Student: The target is a TfoX N-terminal domain-containing protein from Ekhidna: MWRKASEETLRLYSELLATVGLEQKGKNMPYTSMNGNMYSFVAKEGYVAIRLPEEEKQAFMDTYNAGPAISYGATMQGYVHVPEDVLKNTKELAAYMNKSHEFAKTLKPKPTKKK

The starting design is a 74-residue minibinder: MSKVEKLAKKIAKKYPDFKYRVFFDGSEGKDYVVLIDPKTEEVIVFKVKDSKTYEEVKPSKAMDIVMEFINDLD

Predicted starting complex, target first:
């Protein structure tokens, strides 16, 4: 059965999105998307992942001693794993979330339809 | 029933206990058949090449579709 992240992680993610004014999607695994391109999500393993341009991704990882996001046993290209202590600092993380959103706007639209 | 829906049913017969859905990626103009084992949560992704052929792709390369699939399940 699908397991959700902790209540605290979900609350902090929702607080982050509210701080930056972004729409949360998803019931089982919360996420954000722009024109069909996902740019952040809460993994079933319980961590928050944020998509960033390469320079910002490297800066994030260096600043917070963080690593790439891994899901289904594979590296998620462009995503960082947000450490729990960084997630608790919502105002600091908001700047990176805004950069992620702006980056997603530059991506080729990816309209997906369920059949 | 469309050709891709017929193909998805043929694929799903190989995985009788899996849930599945078909998604269309408008950026590529390609259909995907996505399946999950409800017991293990193993995800399998097939990119449809034509009415009879398909190839397996890593879920990490189709995560936008996987996320929509996961959030569409009951």
């Amino acid at each position: 059965m699908w397991r959700k992240a902790s209540e605290e992680t979900l609350r902090l993610y929702s607080e982050l999105l509210a701080t930056v004014g972004l729409e949360q999607k998803g019931k089982n695994m919360p996420y954000t998307s722009m024109n069909g391109n996902m740019y952040s999500f809460v993994a079933k393993e319980g961590y928050v992942a944020i998509r960033l341009p390469e320079e910002e991704k490297q800066a994030f990882m260096d600043t917070y001693n963080a690593g790439p996001a891994i899901s289904y046993g594979a590296t998620m290209q462009g995503y960082v794993h947000v450490p729990e202590d960084v997630l608790k600092n919502t105002k600091e993380l908001a700047a990176y979330m805004n950069k992620s959103h702006e980056f997603a706007k530059t991506l080729k639209p990816k309209p997906t339809k369920k059949k | 029933m469309s050709k891709v829906e017929k193909l998805a049913k043929k694929i799903a017969k190989k995985y009788p206990d899996f849930k599945y859905r078909v998604f269309f990626d408008g950026s590529e103009g390609k259909d995907y058949v996505v399946l999950i084992d409800p017991k293990t949560e193993e995800v399998i992704v097939f990119k449809v090449k034509d009415s009879k052929t398909y190839e397996e792709v890593k879920p990490s390369k189709a995560m936008d579709i996987v996320m929509e699939f996961i959030n569409d399940l009951d």

How does it sit?

Tutor: The binder's first strand pairs with the target's lysine-rich tail, at Lys113 and Lys115. Its second helix lies against target Met29, Met38, Phe41 and Tyr72. All structures and binding effects here are computed predictions, not measurements.

Student: What happens when the first round mutates binder isoleucine 70 to leucine and asparagine 71 to serine?

Tutor: Ile70 touches target Trp2 and Met29, while Asn71 hydrogen-bonds to the target backbone from Lys27 to Met29. The pair ranks worse, and no reliable binding pose emerges. Serine may be too short to reach that loop.

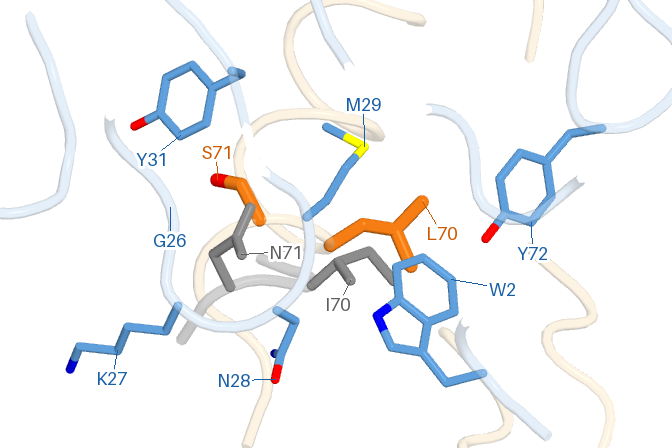
Isoleucine 70 to leucine and asparagine 71 to serine near target Asn28 and Met29, with old side chains gray, new ones orange and target residues blue. Only one of the repeated predictions is pictured each time, with dashes for its possible hydrogen bonds; a bond that most other predictions lack is treated as absent in the text.

Student: And binder proline 38 to tyrosine with asparagine 71 to threonine?

Tutor: Pro38 has no steady contact; Asn71 holds that same target loop. The modelled interaction gets weaker, leaving the placement uncertain. Both rounds remove Asn71, suggesting its amide matters, though neither isolates it.

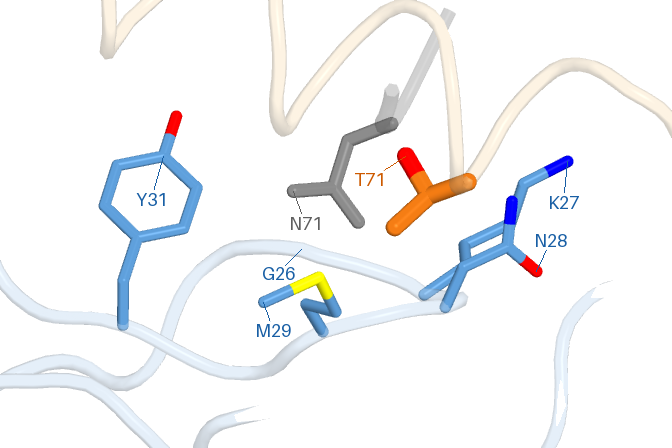
Asparagine 71 to threonine, overlaid on the earlier pose beside target Lys27, Asn28 and Met29.

Student: What about binder glutamate 41 to glutamine and methionine 67 to tyrosine?

Tutor: Glu41 contacts target Trp2, and Met67 nestles among target Met29, Met38 and Phe41. This ranks far better and becomes the working design. Gln41 still touches Trp2. Tyr67 keeps methionine's partners, adds target Tyr31 and hydrogen-bonds to the backbone of target Val42. Its ring plausibly fills the hydrophobic patch while its hydroxyl anchors it.

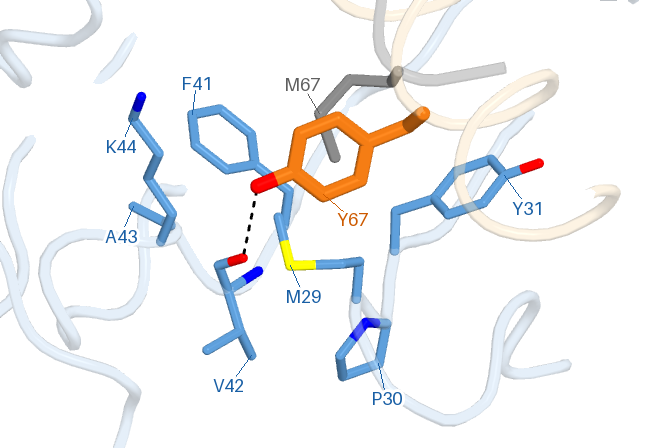
Methionine 67 to tyrosine among target Met29, Tyr31, Phe41 and Val42.

Student: Next, binder arginine 21 to serine and isoleucine 70 to leucine?

Tutor: Arg21 has no steady partner here, and Ile70 rests against target Met29. The combination is predicted to be very harmful, with no dependable pose. Leucine's different branching may fit poorly, but it never appears alone.

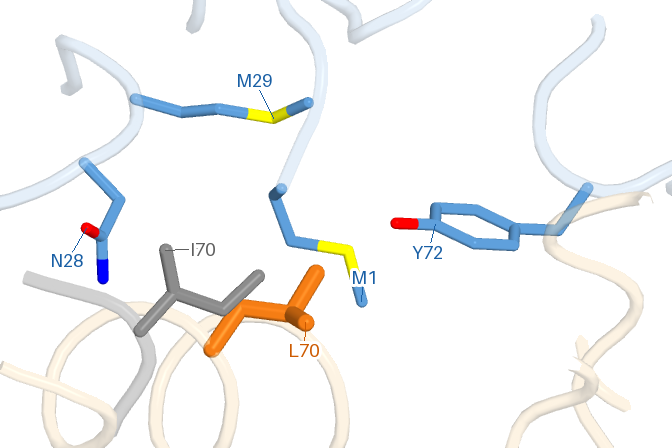
Isoleucine 70 to leucine near target Asn28, Met29 and Tyr72.

Student: How about binder lysine 58 to serine and tyrosine 67 to leucine?

Tutor: Lys58 grazes the target loop around Tyr72; Tyr67 occupies the hydrophobic patch. This ranks far worse. Leu67 keeps the nonpolar partners but loses the bond to target Val42, so hydrophobicity alone seems insufficient.

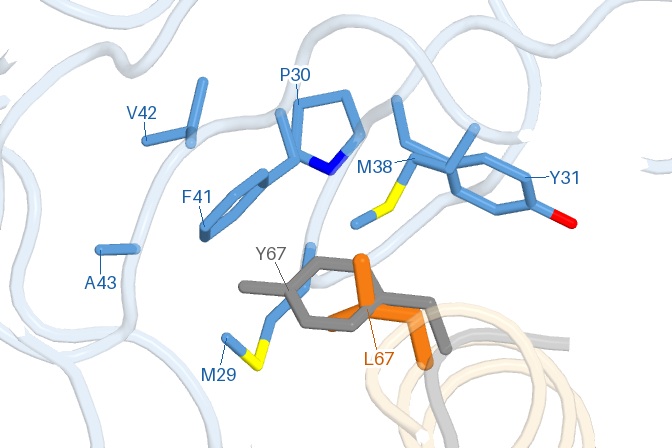
Tyrosine 67 to leucine among target Tyr31, Met38, Phe41 and Val42.

Student: And binder phenylalanine 24 to valine with aspartate 25 to tyrosine?

Tutor: Phe24 leans on target Lys114, and Asp25 forms a salt bridge with target Lys110. The modelled interaction gets much weaker, and the binder has no clear placement. Losing both ring and charge may loosen its hold on the tail.

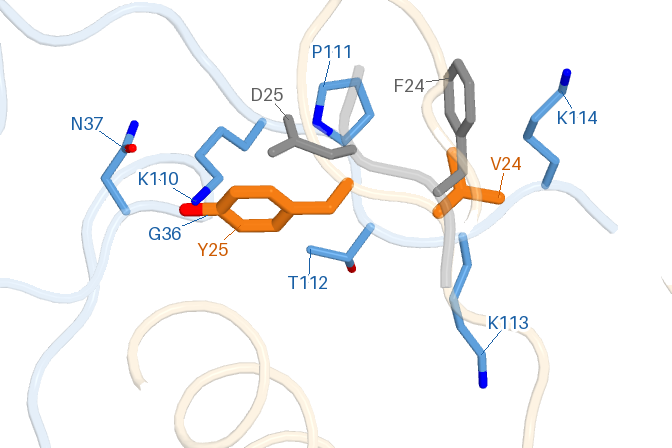
Phenylalanine 24 to valine and aspartate 25 to tyrosine, overlaid on the earlier pose near target Lys110 and Lys114.

Student: What of binder proline 59 to leucine and glutamate 68 to tyrosine?

Tutor: Pro59 meets target Tyr72, while Glu68 skims target Tyr31 and Thr112. These mutations are predicted to be damaging. Leu59 retains Tyr72 and Tyr68 settles against Thr112, so the contacts offer no clear explanation.

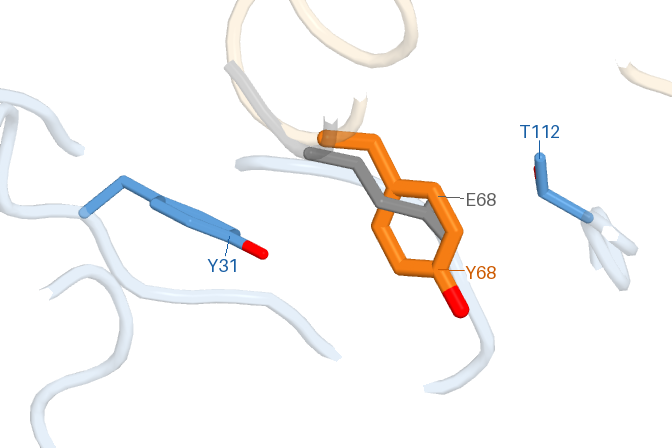
Glutamate 68 to tyrosine beside target Tyr31 and Thr112.

Student: Then binder aspartate 64 to glutamate and glutamate 68 to lysine?

Tutor: Asp64 pairs with the charge of target Lys110; Glu68 makes only glancing contact. The variant ranks far worse and lacks a trustworthy pose. A longer acid may misalign the salt bridge, and an added lysine may repel the target's basic tail.

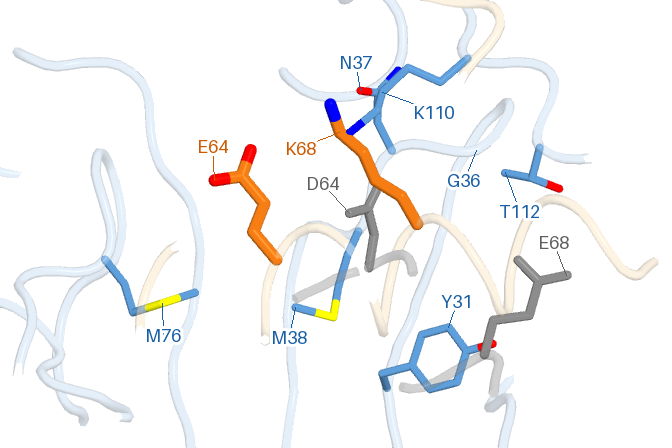
Aspartate 64 to glutamate and glutamate 68 to lysine, overlaid on the earlier pose near target Lys110 and Thr112.

Student: What follows from binder serine 27 to lysine and tyrosine 67 to aspartate?

Tutor: Ser27 contacts target Lys108, and Tyr67 sits in the hydrophobic patch. The prediction is that this is severely harmful. No convincing complex emerges, perhaps because burying a charge among methionines and aromatic rings is costly.

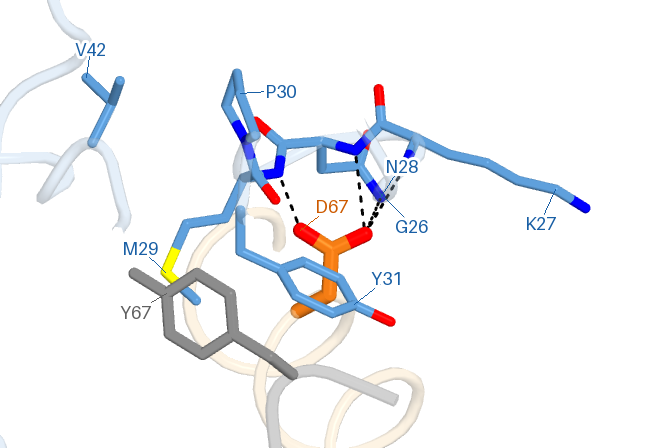
Tyrosine 67 to aspartate near target Met29, Tyr31 and Val42.

Student: And binder serine 27 to tyrosine with proline 59 to glutamine?

Tutor: The old residues touch target Lys108 and Tyr72, respectively. The modelled interaction becomes far weaker, with no settled pose. Bulk at 27 or losing proline's rigidity at 59 could be responsible.

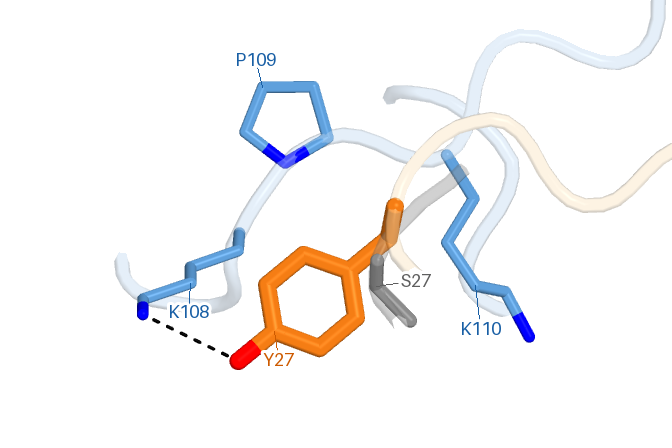
Serine 27 to tyrosine beside target Lys108, Pro109 and Lys110.

Student: How do binder phenylalanine 24 to serine and aspartate 74 to serine fare?

Tutor: Phe24 lies against target Lys114, and Asp74 hydrogen-bonds to target Asn28. This round ranks far worse. Both serines merely brush the target, and binder Gly26 loses its backbone bond to target Pro111. A ring at 24 may help seat the strand.

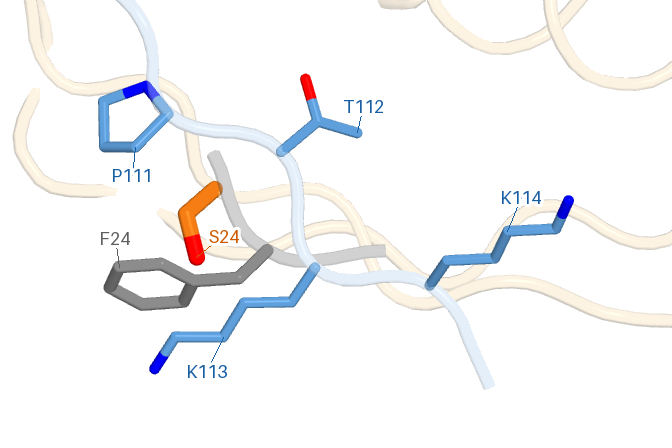
Phenylalanine 24 to serine near target Pro111, Lys113 and Lys114.

Student: What about binder aspartate 37 to asparagine and methionine 63 to serine?

Tutor: Asp37 lacks a steady contact, whereas Met63 touches target Tyr72 and Met76. Together they are predicted to be highly damaging. Ser63 keeps Met76 but loses Tyr72, probably leaving nonpolar surface uncovered.

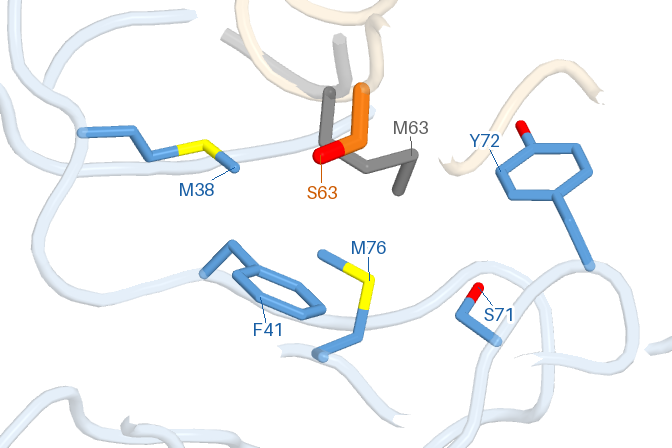
Methionine 63 to serine among target Met38, Phe41, Tyr72 and Met76.

Student: Next, binder phenylalanine 24 to tyrosine and glycine 26 to leucine?

Tutor: Phe24 contacts target Lys114, and Gly26 shares a backbone hydrogen bond with target Pro111. The modelled interaction gets stronger, so both mutations join the working design. Tyr24 pairs with the backbone of target Lys113 and touches Lys115. Leu26 keeps the backbone bond and adds side-chain contact with target Pro111 and Lys113, which may steady the tail.

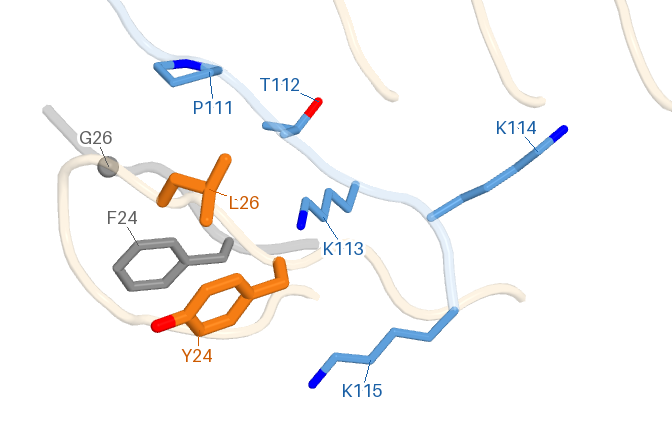
Phenylalanine 24 to tyrosine and glycine 26 to leucine along target Pro111 through Lys115.

Student: And binder proline 38 to isoleucine with glutamine 41 to glycine?

Tutor: Both old residues now touch target Trp2, and Gln41 also reaches target Lys44. The pair is predicted to be advantageous and is carried forward. Ile38 keeps a backbone bond to Trp2, while Gly41's backbone bonds to target Tyr72. Removing a side chain may permit a closer approach.

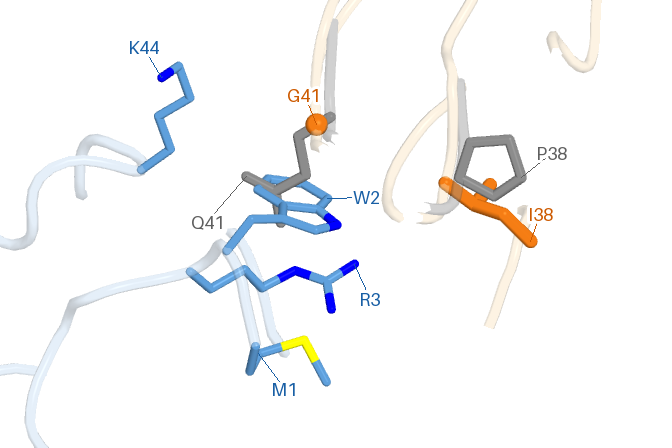
Proline 38 to isoleucine and glutamine 41 to glycine near target Trp2 and Lys44.

Student: How about binder serine 27 to methionine and threonine 40 to glutamate?

Tutor: Ser27 skims target Pro109 through Pro111, and Thr40 grazes target Trp2. This ranks far worse. Met27 meets Pro111, Glu40 finds no steady partner, and binder Met63 loses target Phe41. Other contacts appear, so the cause is unclear.

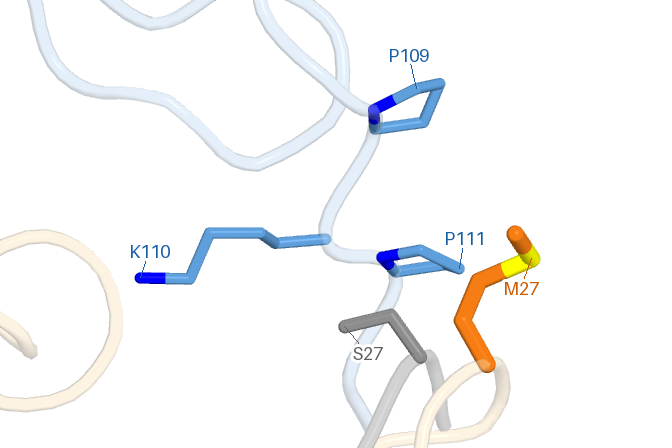
Serine 27 to methionine beside target Pro109, Lys110 and Pro111.

Student: What of binder leucine 26 to glycine and tyrosine 67 to methionine?

Tutor: Leu26 covers target Pro111, and Tyr67 bonds to target Val42. Restoring these starting residues is predicted to be harmful. Gly26 keeps only its backbone bond; Met67 occupies the patch without bonding to Val42. Either loss could contribute.

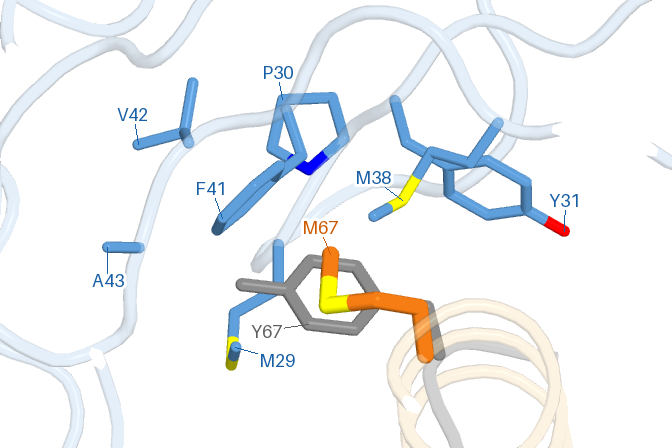
Tyrosine 67 to methionine among target Met29, Tyr31, Phe41 and Val42.

Student: Then binder aspartate 25 to valine and tyrosine 67 to phenylalanine?

Tutor: Asp25 now only brushes target Lys110 through Thr112, while Tyr67 holds target Val42. The modelled interaction gets much weaker, and no pose is reliable. Phenylalanine lacks only the hydroxyl, again suggesting that bond matters, although losing the acid may count too.

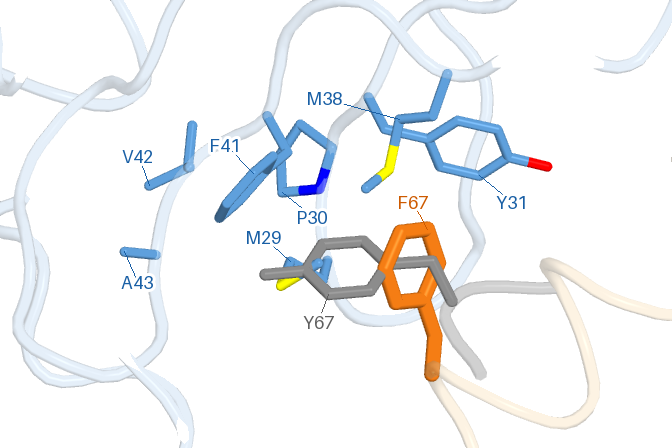
Tyrosine 67 to phenylalanine near target Tyr31, Phe41 and Val42.

Student: And binder arginine 21 to lysine with glycine 41 to aspartate?

Tutor: Arg21 touches target Lys114 and bonds to the Lys115 backbone; Gly41 bonds to target Tyr72. The result ranks far worse. Both bonds disappear, although Asp41 touches target Trp2 and forms a salt bridge with Arg3. Binder Met63 loses target Met38 and Phe41, suggesting a shift away from the hydrophobic patch.

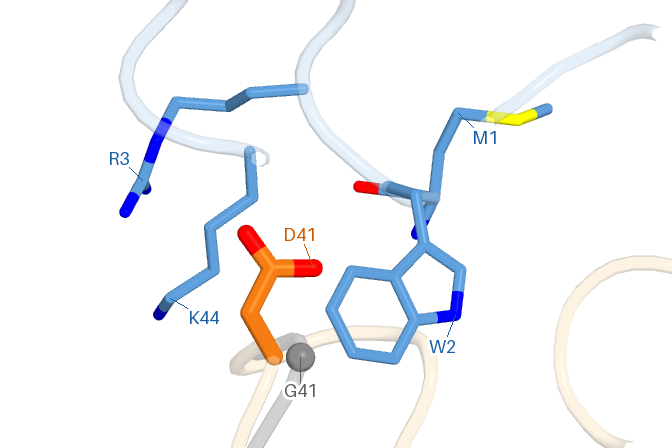
Glycine 41 to aspartate beside target Trp2, Arg3 and Lys44.

Student: What about binder tyrosine 24 to phenylalanine and isoleucine 38 to proline?

Tutor: Tyr24 contacts target Lys113 and Lys115, and Ile38 bonds to target Trp2. The pair is predicted to be tolerated, ranking about the same, so the working design stays. Both replacements preserve those contacts. This hints that Leu26 and Gly41 account for the earlier gains, though Gly41's bond to target Tyr72 vanishes here without evident cost.

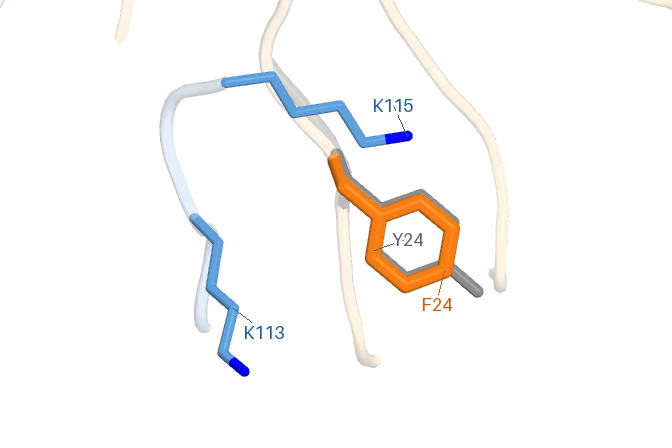
Tyrosine 24 to phenylalanine beside target Lys113 and Lys115.

Student: Which design ranks best overall?

Tutor: The one from round fourteen, which ranks far better than the start and has a confidently predicted interface: MSKVEKLAKKIAKKYPDFKYRVFYDLSEGKDYVVLIDIKTGEVIVFKVKDSKTYEEVKPSKAMDIVYEFINDLD

It carries Tyr24, Leu26, Ile38, Gly41 and Tyr67.

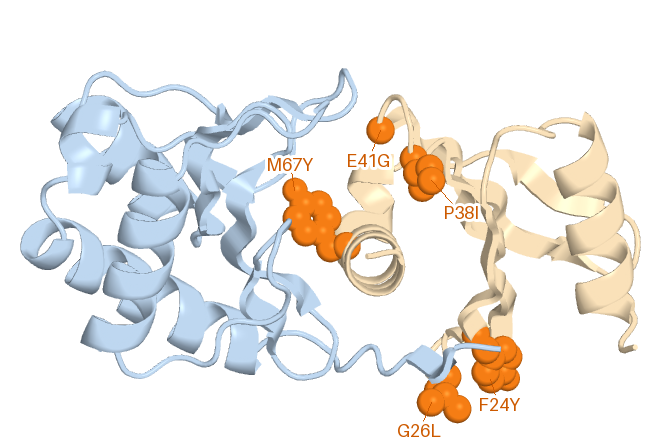
The whole final complex, target pale blue and binder pale orange, with side chains that differ from the start as orange spheres.

Student: So what does this target want from a binder?

Tutor: Mutations come in pairs, so individual preferences are inferences. On the binder's helix, the predictions favor tyrosine at 67, filling the patch of target Met29, Tyr31, Met38 and Phe41 while bonding to Val42. Around it they favor nonpolar Pro59, Met63 and Ile70, the amide of Asn71 for the target's loop backbone, and acidic Asp64 and Glu68 near its basic tail.

Elsewhere on the binder, they favor backbone pairing with that tail, an aromatic ring at 24, leucine at 26 against target Pro111, and glycine at 41. They argue against replacing Tyr67, shrinking 24 or 63, enlarging Ser27, or placing lysine at 68 or aspartate at 41.